User: What surface does this nanobody cover on its target, a DUF3148 domain-containing protein from Cyanobacteriota?

Target: MSQSERIRVGDRVKILQPDYVAERMGVVVSPEELPGGQTTGRWIIQVDAEDILLSLTPQEFEVLS

Starting nanobody: AVQLQASGGGFVQPGGSLRLSCAASGFRFSLGFMGWFRQAPGKEREFVSSIRLRDGDTNYADSVKGRFTISRDNSKNTVYLQMNSLRAEDTATYYCAKGFDYRGGYPWAYWGQGTQVTVSS

In silico complex, binder last:
Amino acid sequence: MSQSERIRVGDRVKILQPDYVAERMGVVVSPEELPGGQTTGRWIIQVDAEDILLSLTPQEFEVLS
Amino acid sequence: AVQLQASGGGFVQPGGSLRLSCAASGFRFSLGFMGWFRQAPGKEREFVSSIRLRDGDTNYADSVKGRFTISRDNSKNTVYLQMNSLRAEDTATYYCAKGFDYRGGYPWAYWGQGTQVTVSS
Repeated sequence: MSQSERIRVGDRVKILQPDYVAERMGVVVSPEELPGGQTTGRWIIQVDAEDILLSLTPQEFEVLS
Repeated sequence: AVQLQASGGGFVQPGGSLRLSCAASGFRFSLGFMGWFRQAPGKEREFVSSIRLRDGDTNYADSVKGRFTISRDNSKNTVYLQMNSLRAEDTATYYCAKGFDYRGGYPWAYWGQGTQVTVSS
């Protein structure tokens, strides 16, 4: 079981995509949810110290411990 | 849940004007993008305009440049589309959308119900 299976709001992450912010740190803001509450499997990440908001799959970031 | 409510559509003669509004609720609507798309019957939904909420940077489809203006009021979580010099080909359902700075190949995740704009003589 990988840490990506335990993603939680507030987790700090290393961003893998897109290239212009790759290797930057960020924070999990929330799961991405459709109207009606069903999750898309994507996570909303804000890049540290930036007003950049990403919607990433678990393969596009790494949760830091 | 994220909700987008578009309004301001109506019937107007060619050359007329309308102002659309899209009020948003949900997390962090001062970040990412908001935009307008439109869809005429039997056609695919097409991009009209977008605005980056942090800095107000705008983009327009070529077919509306010089006639439409997108703007935002972050304190009200609302974007506007001022549509001037309307033409029959502008007739469509107009949809407000919310997007991210990145979301794989397609940034637009949330969509409103739409508001009808009809331009006819």

Advisor: It covers a patch of strands bearing target V29, I44, L53 and S55, bordered by acidic E32, D51 and E60. Numbering runs sequentially along each chain, without an antibody scheme. All structures and binding effects here are a model's plausible estimates, not measurements.

User: Binder R28 rests on target V29 and hydrogen-bonds to target Q46, while binder D57 has no lasting contact. Does R28L/D57S cost us any binding?

Advisor: No, it gains predicted binding and becomes the baseline, the design to beat. Leucine keeps only the contact with target V29, while binder R52 and R54 gain a hydrogen bond and a salt bridge, respectively, to target D51. Neither substitution can be credited alone.

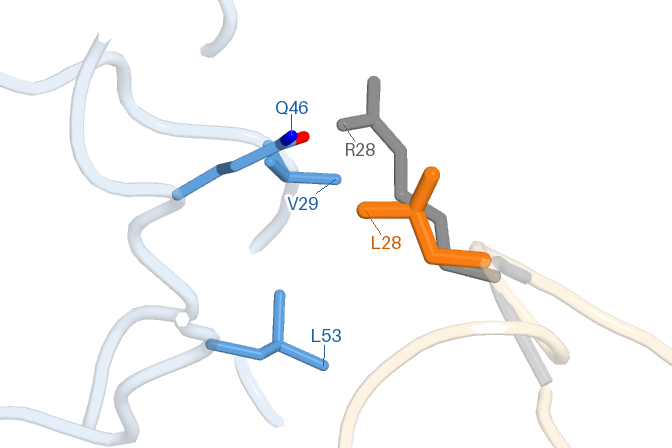
R28L beside target V29, Q46 and L53, with the old side chain gray, the new one orange and target residues blue. Only one of the repeated predictions is pictured each time, with dashes for its possible hydrogen bonds; the text follows the consensus of the predictions, so the two can differ.

User: Binder R52 hydrogen-bonds to the backbone of target D51, and binder D101 touches target I52 and bonds to target L53's backbone. Would R52T/D101F bind weaker than the baseline, or stronger?

Advisor: Much weaker, the model predicts, with no reliable placement on the target. Losing either side chain's hydrogen bond could be responsible.

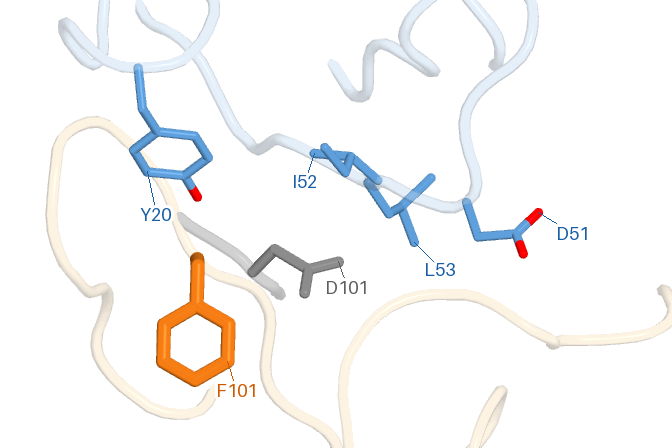
D101F, overlaid on the earlier pose, with target Y20, D51, I52 and L53.

User: In CDR2, binder L53 and D55 make no steady contact. Can L53V/D55S out-bind the baseline?

Advisor: Yes, it is predicted to, and both substitutions carry forward. Neither new residue engages the target, so the effect seems indirect. The salt bridge to target D51 passes from binder R54 to R52.

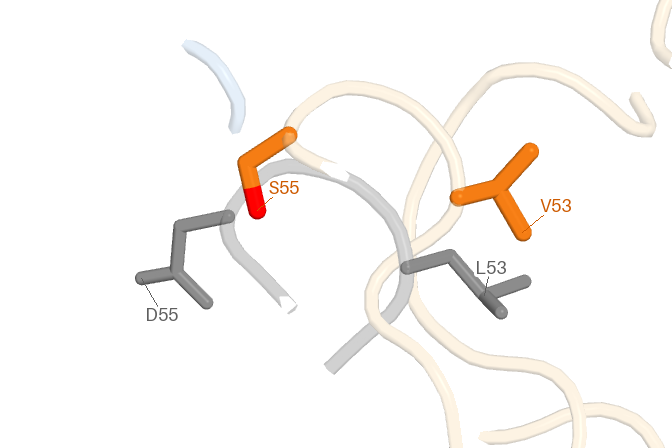
L53V/D55S, with no target residue near enough to draw.

User: In CDR3, F100 sits on target I44, L53 and S55, and binder G104 grazes target R42 and S55. Does F100Y/G104P cost anything?

Advisor: Yes, much predicted binding is lost. Tyrosine leaves target S55, and proline meets target R42, which binder R103 no longer leans on. The hydroxyl or the stiffer backbone may distort the loop.

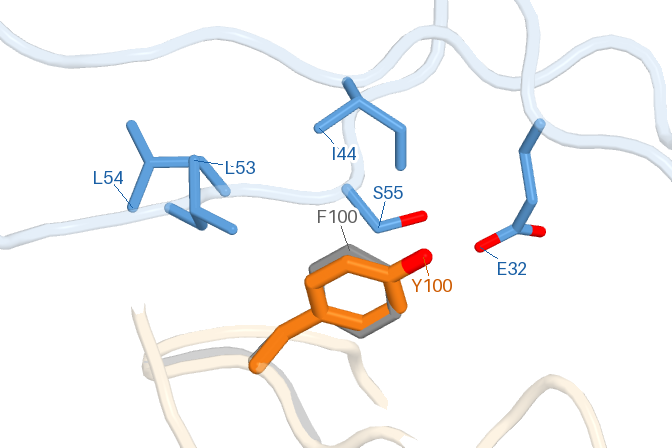
F100Y among target E32, I44, L53, L54 and S55.

User: A109 in CDR3 just brushes target E32. Would A109H bind weaker or stronger?

Advisor: Far weaker, by prediction. Histidine finds no steady partner, although binder Y110 gains contacts with target E32 and L34. The contacts don't explain the loss.

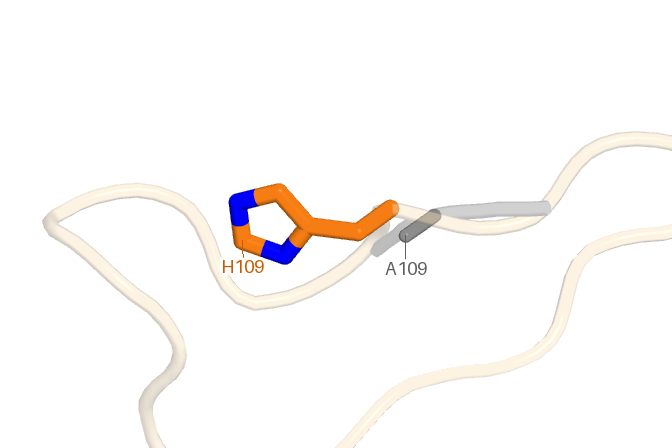
A109H, with the old binder overlaid on the new pose and no target residue in drawing range.

User: Binder D101 holds the target strand at I52 and L53. Can D101M beat the baseline?

Advisor: No, it falls far short in the model, which cannot place it confidently. Methionine cannot reproduce aspartate's side-chain hydrogen bond to the target backbone, a likely anchor.

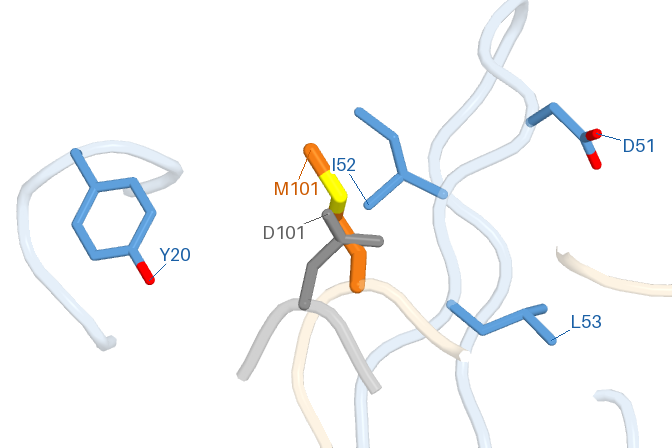
D101M near target Y20, D51, I52 and L53.

User: Along that same strand, binder R103 lies against target S55, also touching target R42 and forming a salt bridge with target E32. Is there a cost to D101Y/R103Y?

Advisor: Yes, a large predicted one, and no dependable pose emerges. The design removes two charged side chains with polar partners, and either loss may matter.

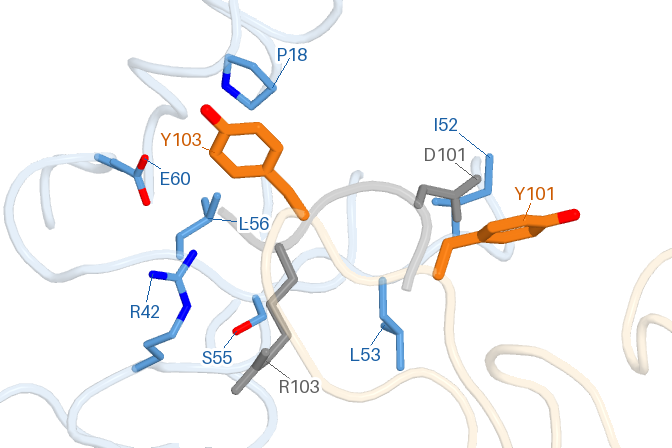
D101Y/R103Y with target R42, I52, L53 and S55 among the neighbors.

User: Would F100Y alone, where the phenylalanine covers target I44, L53 and S55, bind weaker or stronger?

Advisor: Weaker, the prediction says. Tyrosine keeps target I44 and S55 but loses L53, perhaps because a hydroxyl suits this greasy patch poorly. F100Y/G104P fares worse still, suggesting that proline adds its own penalty.

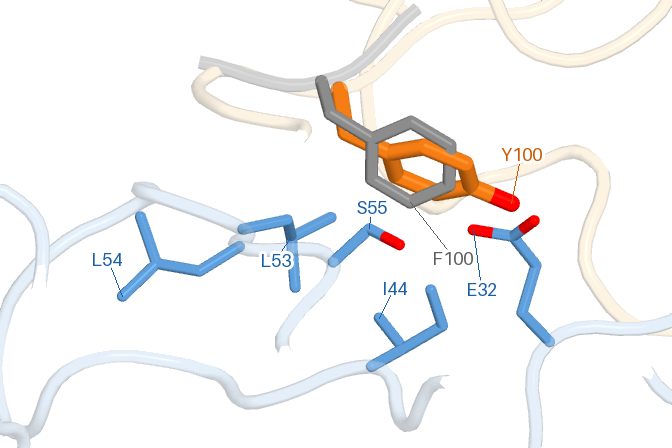
F100Y against target E32, I44, L53, L54 and S55.

User: Binder R54 touches target D51. Binder Y102 contacts target Q17, P18 and L56, and hydrogen-bonds to target E60 and the S55 backbone. Can R54L/Y102M outdo the baseline?

Advisor: No, its computed binding is far poorer and its pose uncertain. Losing tyrosine's ring and hydroxyl is a plausible cause, though R54L may contribute.

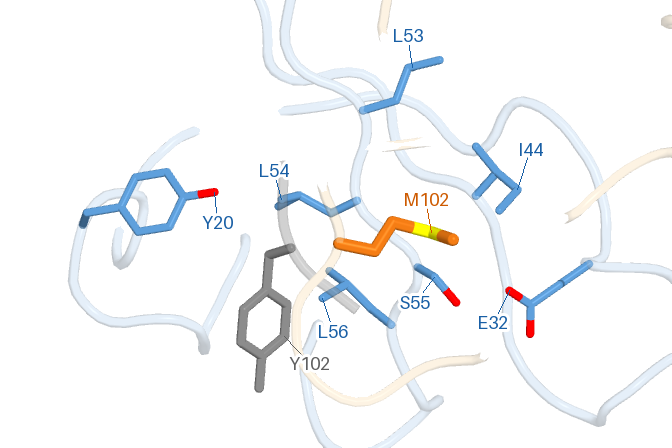
Y102M with nearby target residues including Y20, L54, S55 and L56.

User: L28 in CDR1 now only skims target V29. Does L28F sacrifice any binding?

Advisor: No, modelled binding improves, making this the baseline. Phenylalanine reaches target V29, S30, I44 and L53, so the larger ring probably covers hydrophobic surface that leucine leaves open.

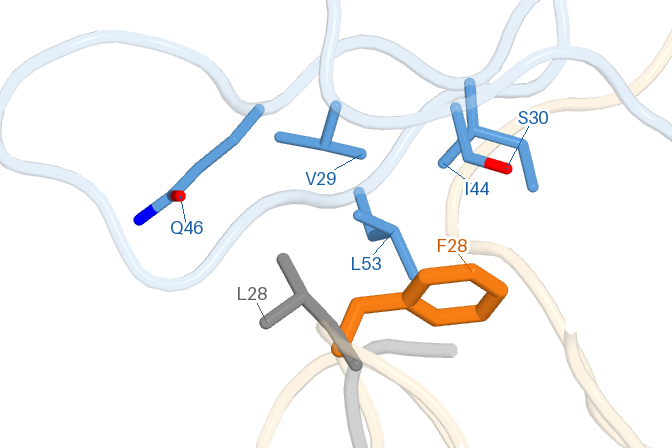
L28F beside target V29, S30, I44, Q46 and L53.

User: Binder A109 still grazes target E32. On this baseline, would A109H be weaker or stronger?

Advisor: Again, much weaker binding is expected. Histidine hardly reaches target E32, while binder R54 loses target D51 and binder G104 loses its backbone hydrogen bond to target R42. The added bulk may shift the loops.

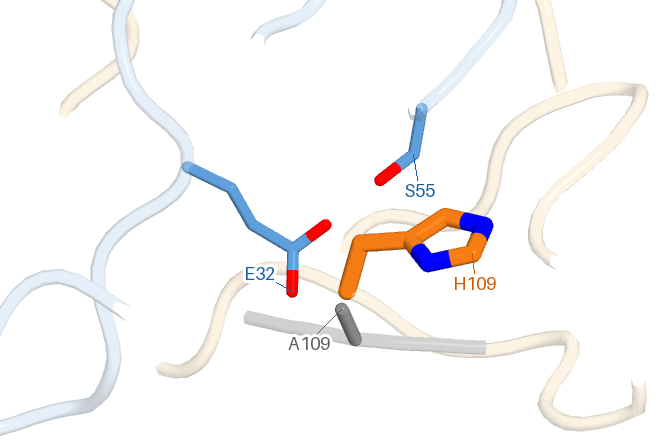
A109H near target E32 and S55.

User: Binder Y106 in CDR3 has no steady contact. Changing it along with that alanine, can Y106D/A109H out-bind the baseline?

Advisor: No, it is predicted to fall short, though by less than A109H alone. Histidine touches target E32 and bonds to target E33's backbone, contacts that binder Y110 loses. Y106D seems to soften the penalty, for unclear reasons.

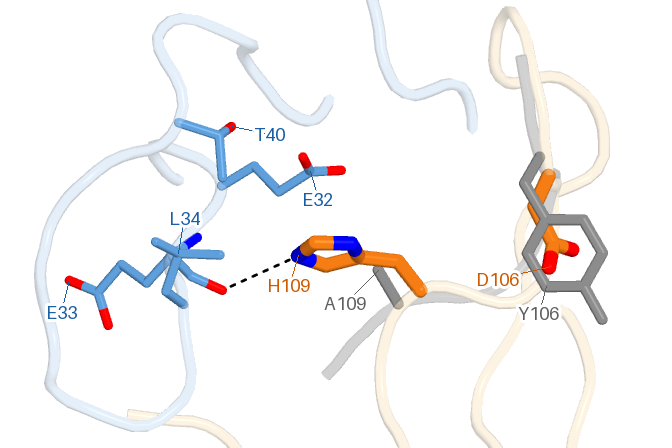
Y106D/A109H with target E32, E33, L34 and T40.

User: Binder R103 pairs with target E32 and lies on target R42 and S55. Does R103K cost us anything?

Advisor: Yes, predicted binding drops sharply, although lysine keeps those contacts. Binder G104 loses its bond to target R42, and binder Y110 leaves target I44. Arginine's broad, flat tip may position the loop in a way charge alone cannot.

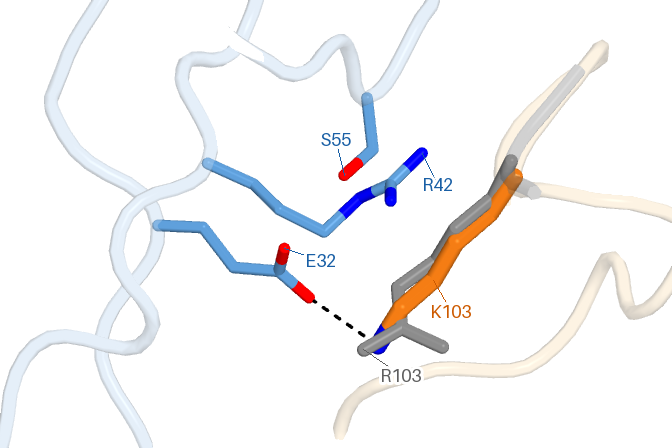
R103K beside target E32, R42 and S55.

User: Binder Y102 rests on target P18 and L56 and bonds to target S55 and E60. Would Y102R weaken binding or strengthen it?

Advisor: Weaken it greatly, according to the model, leaving no convincing pose. Although arginine could pair with target E60, the site seems to need an aromatic ring.

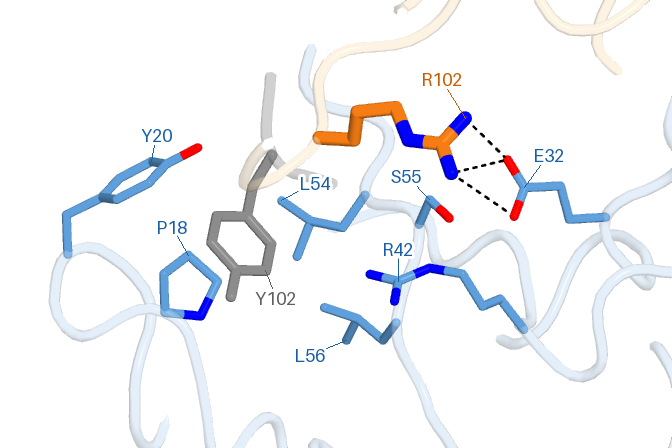
Y102R with surrounding target residues including P18, Y20, S55 and L56.

User: In CDR1, F27 touches target V29, and binder G32 lightly meets target D51 and L53. Can F27W/G32I surpass the baseline?

Advisor: No, it is computed to be far worse, without a settled placement. Both substitutions add bulk, so crowding at either position is possible.

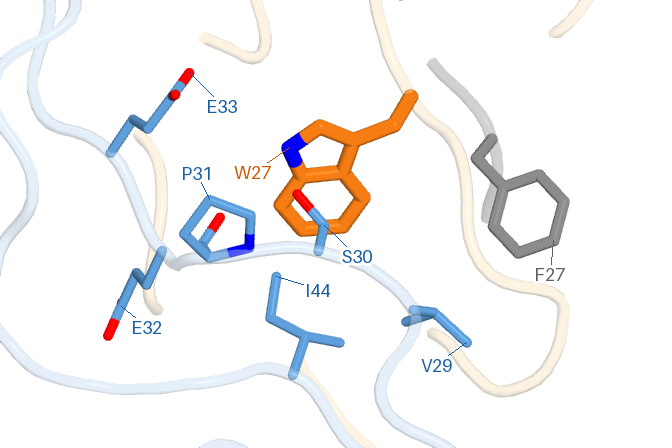
F27W, overlaid on the earlier pose, with target V29 through E33 and I44.

User: Does G32S/R103S cost binding, replacing that glycine near target D51 and L53 and the arginine paired with target E32?

Advisor: Yes, the expected loss is large, and the pose is unreliable. Serine cannot form arginine's salt bridge, but G32S may also hurt.

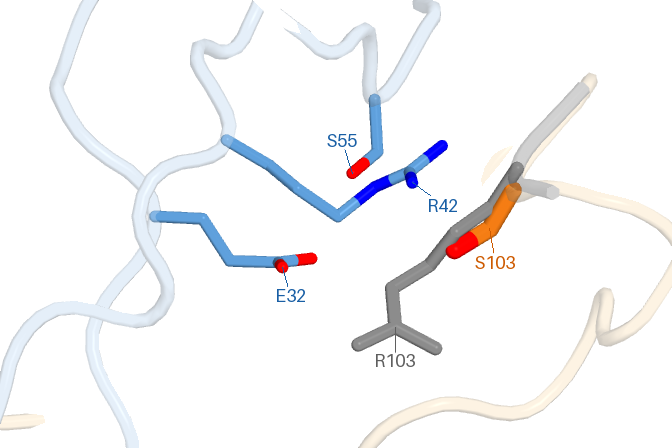
R103S near target E32, R42 and S55.

User: Y110 in CDR3 lies against target E32 and I44 and bonds to target E33's backbone. Would Y110H bind weaker or stronger?

Advisor: Stronger, by prediction, so it joins the baseline. Histidine touches and hydrogen-bonds to target E32, while binder Q3 gains contact with target P35. A smaller polar ring may suit this acidic edge better.

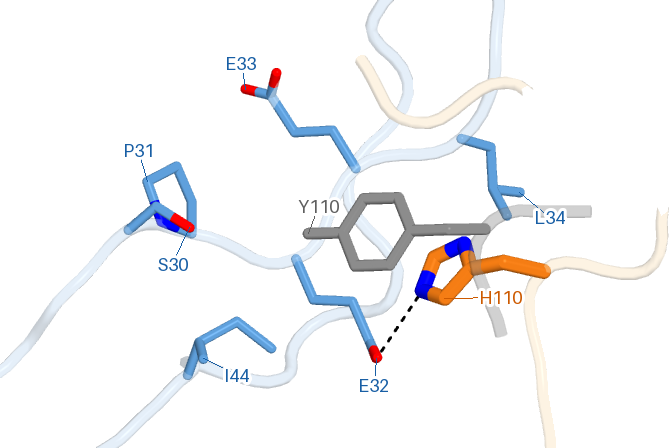
Y110H beside target S30 through L34 and I44.

User: Which design ranks highest overall?

Advisor: The one carrying R28F/L53V/D55S/D57S/Y110H. It is predicted to bind far better than the start, with a confidently modelled interface.

Its sequence: AVQLQASGGGFVQPGGSLRLSCAASGFFFSLGFMGWFRQAPGKEREFVSSIRVRSGSTNYADSVKGRFTISRDNSKNTVYLQMNSLRAEDTATYYCAKGFDYRGGYPWAHWGQGTQVTVSS

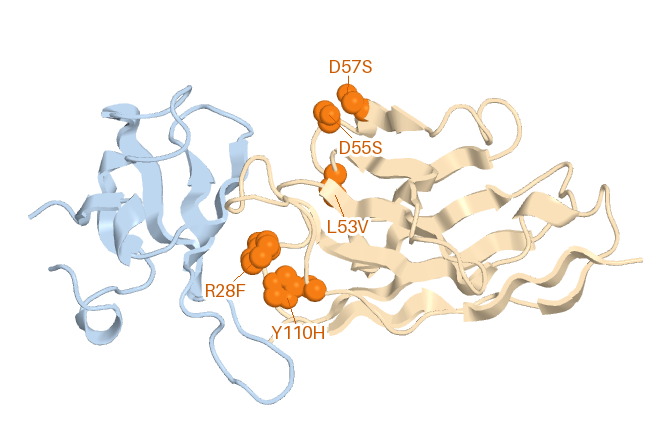
The whole final complex, with the target pale blue, the binder pale orange and side chains that differ from the start as orange spheres.

User: What does this target want from a binder?

Advisor: The predictions favor a CDR3 whose backbone pairs with target L53 and S55. Along it, they favor phenylalanine at binder position 100 over target I44 and L53, aspartate at 101 bonding to the target backbone, tyrosine at 102 reaching target P18, L56 and E60, and arginine at 103 for target E32.

Around that core, they prefer phenylalanine at binder position 28 on target V29 and I44, and histidine at 110 beside target E32. Binder R52 and R54 meet target D51, though neither is varied alone.

They disfavor replacing binder D101 or Y102 with the side chains tried, histidine at binder position 109, and even the conservative F100Y and R103K. Enlarging binder G32 also looks risky, but that evidence comes only from paired substitutions.